Changing a nanobody against a YbaB/EbfC family protein

The target is a YbaB/EbfC family nucleoid-associated protein from a Peptococcaceae bacterium: MMQNMGSIIQQMQQVQQALREMKIEVGDPAGIFRVVINGRQEVAGVEFDPAALSPDRIEELQSAVAAVFNRAITESKQMVKGEIAKMTQGMNLPNLPGMF

The starting nanobody, numbered sequentially along the chain: QVQLQESGGGLVQSGGSLRLSCAASRNIIRYSPMGWYRQAPGNQRELVASITSDGDTYYVDSVKGRFTISRDIAENTVYLQMNSLNPEDTAVYYCKGRDPADDSLDDYWGKGTQVTVSS

This is the structural model for those sequences.
Amino acid sequence: MMQNMGSIIQQMQQVQQALREMKIEVGDPAGIFRVVINGRQEVAGVEFDPAALSPDRIEELQSAVAAVFNRAITESKQMVKGEIAKMTQGMNLPNLPGMF
Amino acid sequence: QVQLQESGGGLVQSGGSLRLSCAASRNIIRYSPMGWYRQAPGNQRELVASITSDGDTYYVDSVKGRFTISRDIAENTVYLQMNSLNPEDTAVYYCKGRDPADDSLDDYWGKGTQVTVSS
């Protein structure tokens, strides 16, 4: 297949858009905090348990939020790991750091 | 729309065991928290157990040590193993899930499965 820069850019844009559409919801087991994150590690939304929104529980909430965000980033990367390979199969894309 | 279907309920004697299943019509179990709830007559629906998208679990105190939530991602199914049942576990058990690809993030509920524990 003959390749040009315009075709490569279009293929990369298609992959980026597909990653934005892949989503996962991650939360702590007790349901204090949840986040929806996409395949680009962009946050689509957050949700708190209203009962956790109390001055007495601020440290518990802060810990849950930090833990959940870190897990969400990890889970998003895991979710897309195999999908990037599938989406780019048959494409002649440059091996550039950070492209995905 | 996601459809959730519970099964495995029934009548069991006190001290007995049951295993509930919740089959999802789409592969959401890997990508969102799932939960089991129960509702006894005259009561509000209450959380029993939950499992996060990365597999961490939570149980209410009344079932801790007796119930185990688990899942089979390949079969798109969540389970609740219920051991050492007593009559106060009698309820309709519901599976709850969410689909993070659905912008509304509405809760999806199954139709429920009856568990009856006789003394």

All structures here are computed, as is every verdict on whether a change strengthens, weakens or maintains binding; nothing was measured.

Problem. Each mutant is made from, and compared with, the best design so far, called the incumbent. In the starting nanobody, T57 of CDR2 only grazes target P29. What does T57A do?

Solution. The predicted effect is neutral, so the starting design remains the incumbent. A57 has no lasting contact with the target. The threonine's hydroxyl and methyl groups probably contributed too little to be missed.

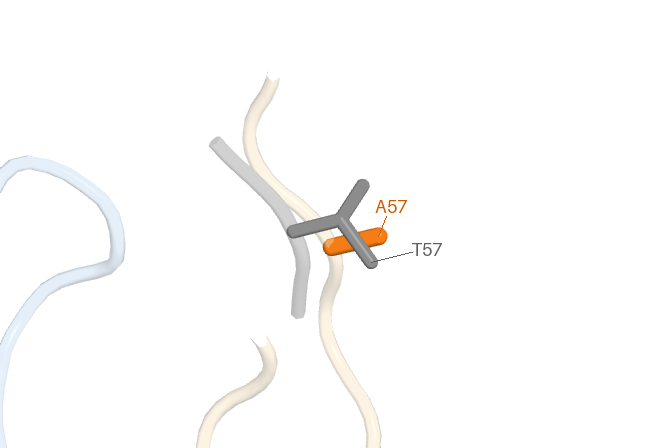
T57A, with the old side chain in gray and the new one in orange; target residues, blue in these close-ups, are too distant to appear here. Each close-up shows one of several predicted models, with close polar atoms joined by dashes; a bond that most other predictions lack is treated as absent in the text.

Problem. Nanobody S53, in CDR2, rests against target I24 and hydrogen bonds to the backbone of target E25. How does S53N fare?

Solution. Predicted binding is essentially unchanged, and the serine stays. N53 still meets target I24 but loses the backbone hydrogen bond. Meanwhile, nanobody S32 forms a hydrogen bond to target E25 and nanobody P100 settles against the same residue, which may make up for the loss.

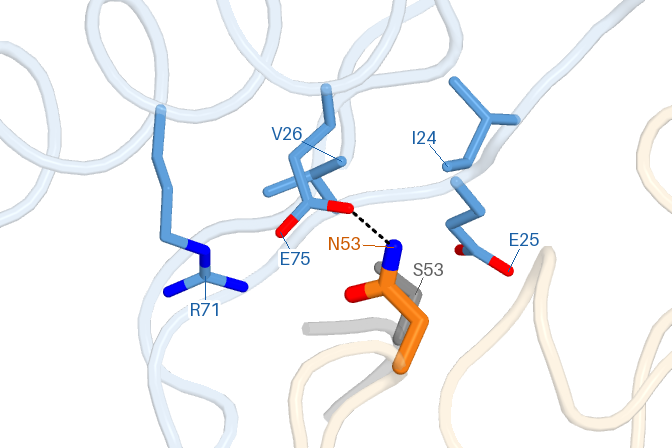
S53N beside target I24, E25, V26, R71 and E75.

Problem. P33, in the nanobody's CDR1, lies against E25 on a target strand. What follows from P33M?

Solution. The predicted effect is positive, and this mutant becomes the incumbent. M33 hydrogen bonds to target E25 through its own backbone and touches target E25, G27 and R34. Elsewhere, nanobody P100 gains contact with target E25 and nanobody D107 forms a salt bridge with target R34, while nanobody R30 loses its bridge to target E75.

Proline has no backbone NH to donate, so replacing it frees a hydrogen bond donor. Methionine's flexible, nonpolar side chain can also lie across the surface that a glycine leaves open. Both features may contribute.

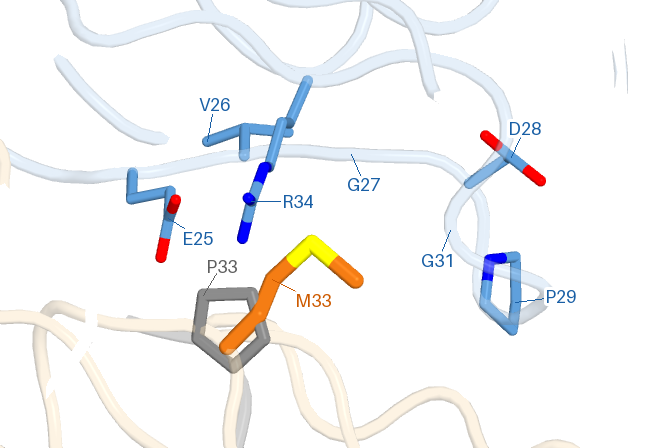
P33M with target E25, G27, P29 and R34 among the surrounding residues.

Problem. In CDR3, nanobody L105 sits against target V36. What is the effect of L105F?

Solution. The prediction is neutral, and the incumbent stands. F105 meets the same valine, so the larger ring apparently finds nothing more to grip. The bridge from nanobody R30 to target E75 returns, but nanobody R98 no longer lies against target E25, and nanobody D107 loses its bridge to target R34.

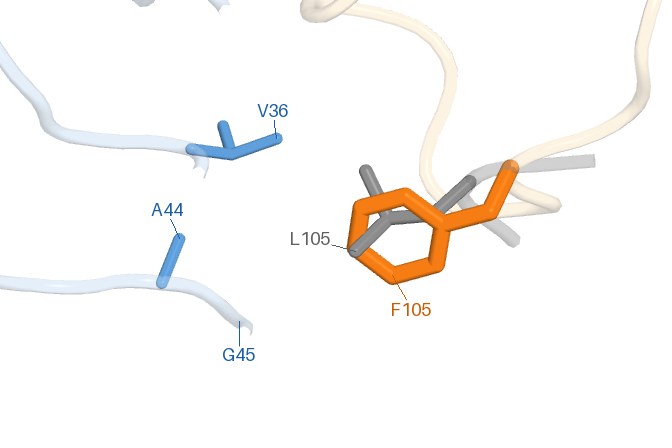
L105F near target V36, A44 and G45.

Problem. What if the same nanobody leucine, next to target V36, undergoes L105M?

Solution. Again the predicted effect is negligible, and leucine is retained. M105 keeps the contact with target V36, and nanobody R30 regains its bridge to target E75. The exact shape of the side chain seems to matter little here.

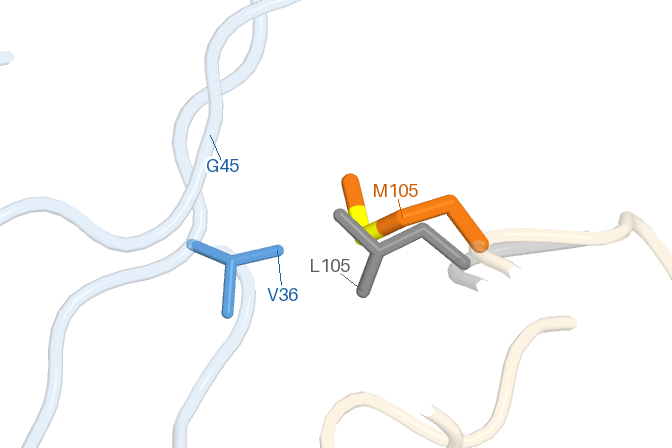
L105M near target V36 and G45.

Problem. Nanobody M33 touches target E25, G27 and R34, and its backbone hydrogen bonds to that glutamate. How does M33K compare?

Solution. The predicted effect is strongly negative, so methionine stays. The mutant cannot be placed reliably on the target, leaving no new contacts to read. Lysine resembles methionine in length and also has a backbone NH, which points to its charge as the likely problem. Although target E25 is acidic, the amino group could end up partly buried and close to the positive target R34.

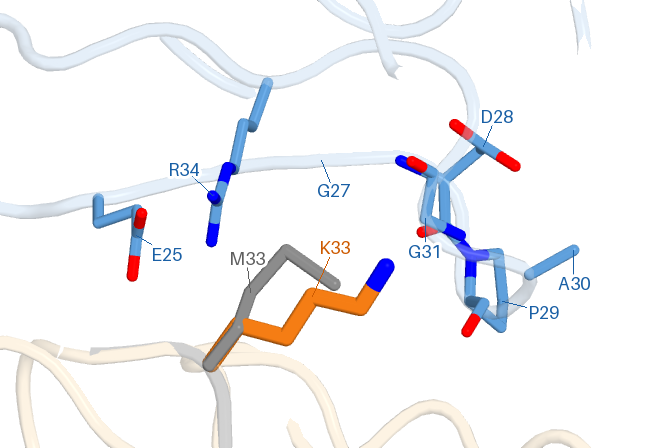
M33K laid onto the incumbent's pose, with target E25, G27, P29 and R34.

Problem. T52, in the nanobody's CDR2, rests on P29 of a target loop. What happens with T52Y?

Solution. The mutant has a negative predicted effect and is dropped. Y52 leaves target P29 for target V26 and R71. Nanobody S53 gains a hydrogen bond to target E75, nanobody D56 bridges to target R71, and nanobody M33 pairs backbone to backbone with target E25. However, M33 stops lying against target E25 and R34, and nanobody S50 loses its hydrogen bond to the target P29 backbone. The ring probably needs more room than is available and disturbs the fit around the loop.

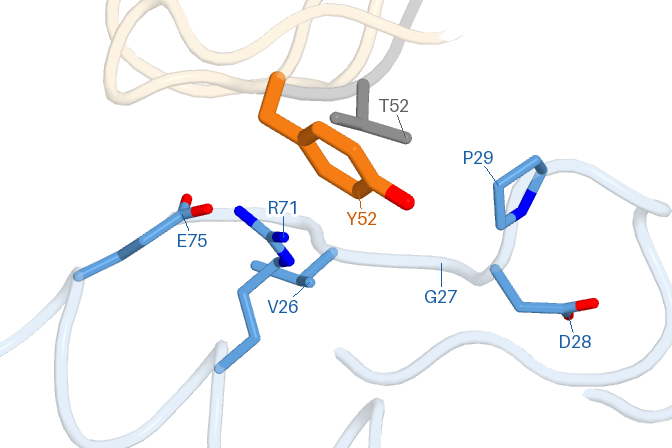
T52Y with target V26, G27, D28, P29, R71 and E75.

Problem. L105N puts a polar amide where the nanobody's leucine meets target V36. What is the result?

Solution. The predicted effect is neutral, and the incumbent is unchanged. N105 gives up the valine and only brushes target E47. Nanobody R30 regains its bridge to target E75, while target R34 loses contact with nanobody M33 and D107, and nanobody R98 stops lying against target E25. The contacts do not explain why these losses cost so little. With phenylalanine, methionine and asparagine all tolerated, position 105 appears to carry little of the interface.

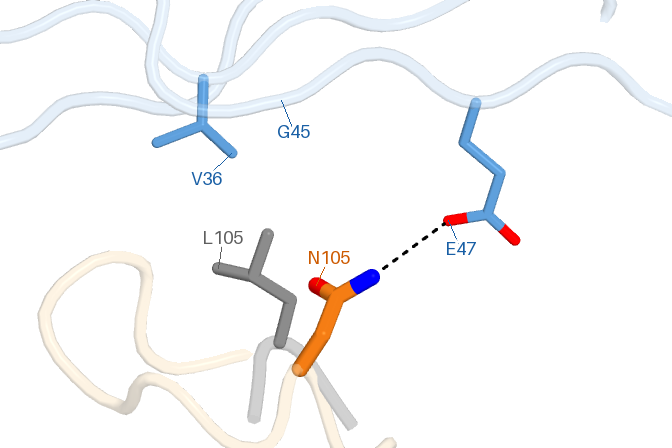
L105N near target V36, G45 and E47.

Problem. Nanobody S50, in CDR2, hydrogen bonds to the backbone of target P29. What does S50N bring?

Solution. Here the predicted effect is positive, and the new incumbent carries P33M+S50N. N50 makes the same kind of bond to target P29. Nanobody S53 gains a hydrogen bond to target E75 and nanobody D54 moves against target R71, while nanobody M33 and P100 no longer lie against target E25. The longer amide may reach the loop backbone with better geometry and let CDR2 settle toward the target helix, though the contacts alone do not establish this.

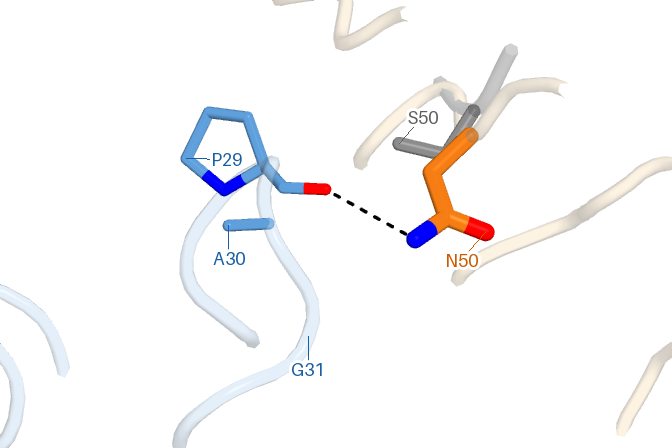
S50N beside target P29, A30 and G31.

Problem. Nanobody D56, also in CDR2, lies against target P29. How does D56Y perform?

Solution. The change has a positive predicted effect, making P33M+S50N+D56Y the incumbent. Y56 touches both P29 and R71 of the target. Nanobody T52 now hydrogen bonds to target R71, and nanobody P100 returns to target E25. The bond from nanobody S53 to target E75 is lost, as is the close packing of nanobody D54 on target R71.

An aromatic ring offers a broad face to a proline ring and can interact favorably with an arginine's flat, charged end. That probably suits this spot better than a short carboxylate does.

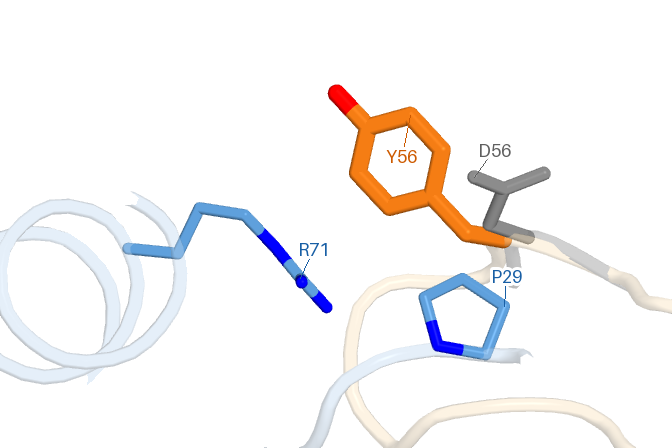
D56Y with target P29 and R71.

Problem. In CDR3, nanobody R98 lies against target E25 and forms salt bridges with target E25 and E47, but it is also near the like charge of target R34. What is the net effect of R98Q?

Solution. It is strongly negative in the prediction, and arginine is kept. No dependable bound arrangement emerges. Glutamine would relieve any repulsion from target R34, but it is shorter and cannot form salt bridges. Pairing with the glutamates is probably worth much more than the nearby positive charge costs.

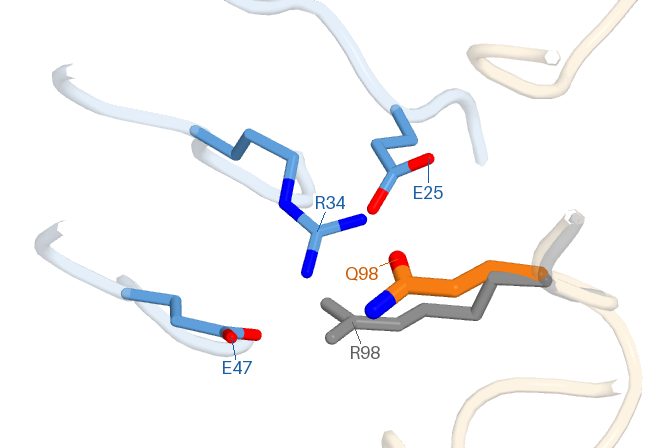
R98Q laid onto the incumbent's pose, with target E25, R34 and E47.

Problem. With N50 and Y56 in the nanobody, its T52 rests on target P29 and hydrogen bonds to target R71. What does T52Y do in this setting?

Solution. The predicted effect is strongly negative, and the incumbent stays. This time the mutant has no trustworthy placement on the target. Tyrosine was already unfavorable here. It may now also have to compete with nanobody Y56 for space, while displacing the threonine's hydrogen bond.

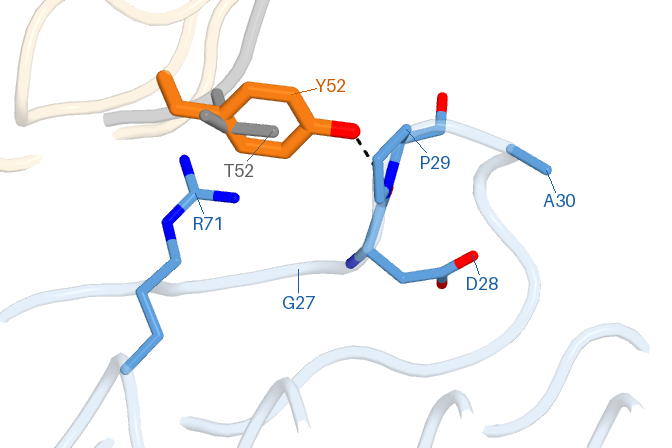
T52Y with target G27, D28, P29, A30 and R71.

Problem. Isoleucine branches at the same carbon as threonine. How does T52I fare at the nanobody's contact with target P29 and R71?

Solution. A large negative effect is predicted, so threonine remains. I52 still touches target P29 but cannot hydrogen bond to target R71, and nanobody Y56 also loses that arginine. Target E75 gains a hydrogen bond from nanobody S53 but loses its bridge to nanobody R30 and its contact with nanobody D54. Matching the branching is not enough; the threonine's hydroxyl, its smaller size or both seem to matter.

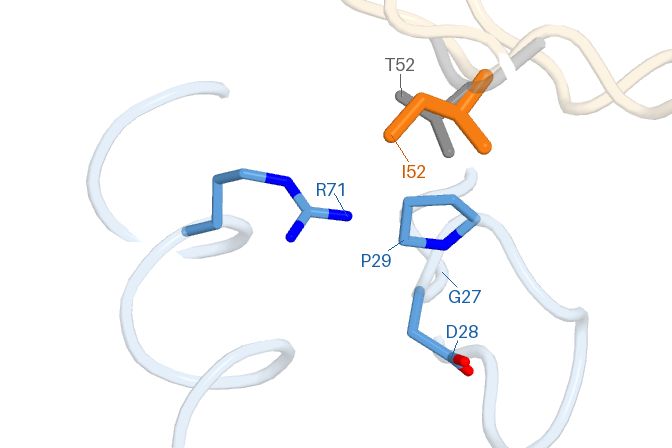
T52I with target G27, D28, P29 and R71.

Problem. Nanobody Y31, in CDR1, lies against target I24 and M79 and pairs backbone to backbone with target E25. What comes of Y31L?

Solution. The predicted effect is neutral, and tyrosine is retained. L31 loses target M79 but keeps target I24 and the backbone hydrogen bond. Those remaining interactions may be the main job of this position, and neither requires a ring.

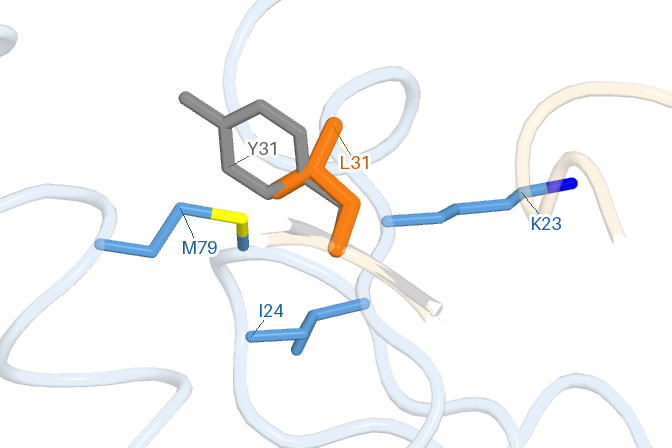
Y31L near target K23, I24 and M79.

Problem. T52K places a long, basic side chain where the nanobody's threonine touches target P29 and hydrogen bonds to target R71. What is the outcome?

Solution. The predicted effect is strongly negative, and the mutant is set aside. Its position on the target is too uncertain to give contacts. Lysine probably crowds the site, and it would bring a positive charge toward target R71 in place of a hydrogen bond acceptor.

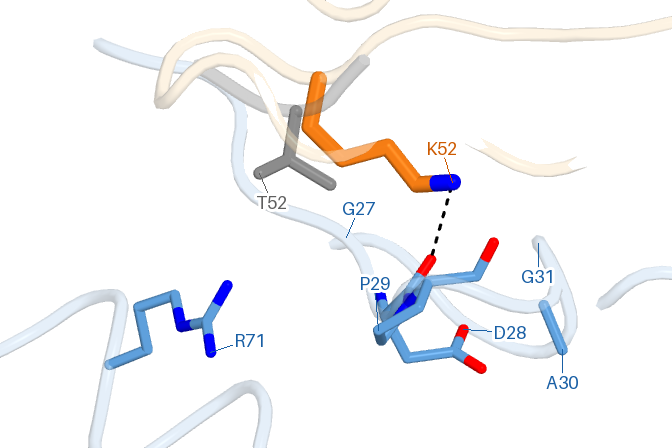
T52K with target R71 and the target stretch from G27 to G31.

Problem. What does Y31M do, given the nanobody tyrosine's contacts with target I24 and M79 and its backbone bond to target E25?

Solution. Predicted binding holds about level, and the incumbent is unchanged. M31 preserves all of those interactions, although nanobody D107 loses its bridge to target R34. As with leucine, a sizable nonpolar side chain seems sufficient.

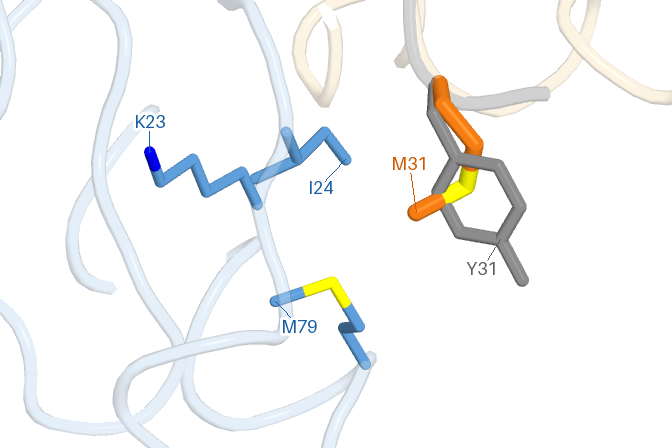
Y31M near target K23, I24 and M79.

Problem. T52F introduces a ring without a hydroxyl at the nanobody position that meets target P29 and R71. How does it compare?

Solution. Its predicted effect is strongly negative, and T52 stays. No convincing complex is obtained. Tyrosine, isoleucine, lysine and phenylalanine differ in chemistry, but all are larger than threonine, so limited space is the simplest shared explanation. Losing the hydrogen bond to target R71 probably adds to the cost.

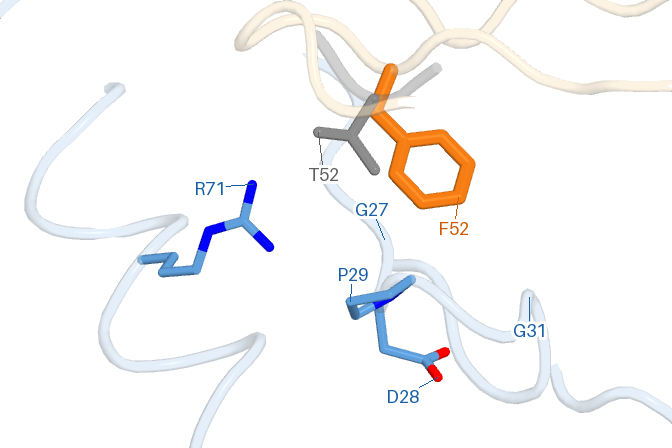
T52F with target G27, D28, P29, G31 and R71.

Problem. Nanobody D107, in CDR3, forms a salt bridge with target R34 while sitting near the like charge of target E47. What is the effect of D107S?

Solution. The prediction is neutral, so aspartate remains. S107 makes no persistent contact with the target. Removing the charge takes away an attraction and a repulsion, which may roughly cancel. The bridge also came and went in earlier neutral mutants, suggesting that it is dispensable.

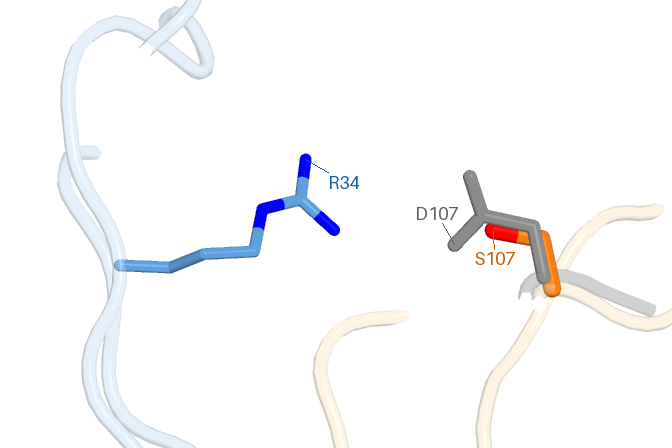
D107S near target R34.

Problem. In CDR2, nanobody Y58 lies against target P29 and A30. What does Y58F change?

Solution. The predicted effect is negligible, and the incumbent stands. F58 touches the same target residues, so the ring probably makes the contact with little help from the hydroxyl.

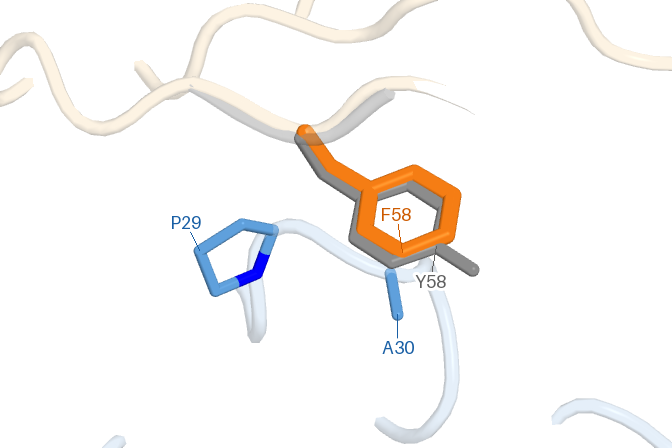
Y58F beside target P29 and A30.

The best design overall is P33M+S50N+D56Y. Its predicted binding is far better than that of the starting nanobody, and its modelled interface is moderately confident.

Its sequence is: QVQLQESGGGLVQSGGSLRLSCAASRNIIRYSMMGWYRQAPGNQRELVANITSDGYTYYVDSVKGRFTISRDIAENTVYLQMNSLNPEDTAVYYCKGRDPADDSLDDYWGKGTQVTVSS

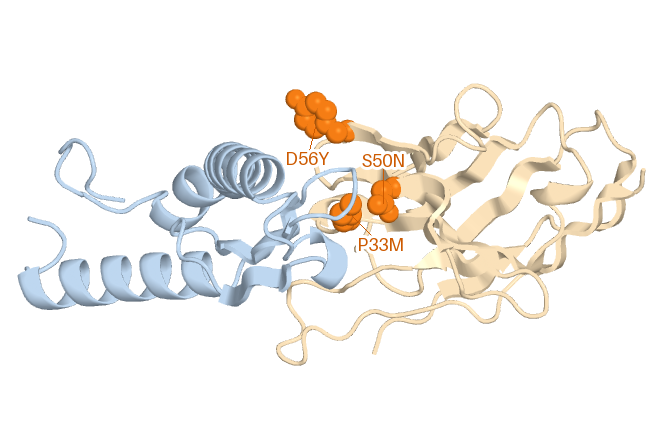
The final complex, with the target in pale blue, the nanobody in pale orange and the side chains that differ from the start as orange spheres.

The predictions favor a binder that fits closely around the target's P29 loop and neighboring R71. On this nanobody, that means asparagine at 50 to bond with the loop backbone, a small threonine at 52 to touch the proline and bond with the arginine, and tyrosine at 56 to lie against both. The ring at 58 covers target P29 and A30 with or without its hydroxyl.

Along the target strand containing E25, the predictions favor backbone hydrogen bonds, methionine at nanobody position 33 over target G27, and a sizable hydrophobic side chain at nanobody position 31 against target I24. Arginine at nanobody position 98, paired with target E25 and E47, appears essential. The salt bridges from nanobody D54 to target R71 and from nanobody D103 to target K23 are present in the model, but their worth is untested.

Nanobody positions 53, 57, 105 and 107 tolerate the changes tried without a predicted gain. The changes to avoid, by these predictions, are larger side chains at 52, lysine at 33 and loss of the positive charge at 98.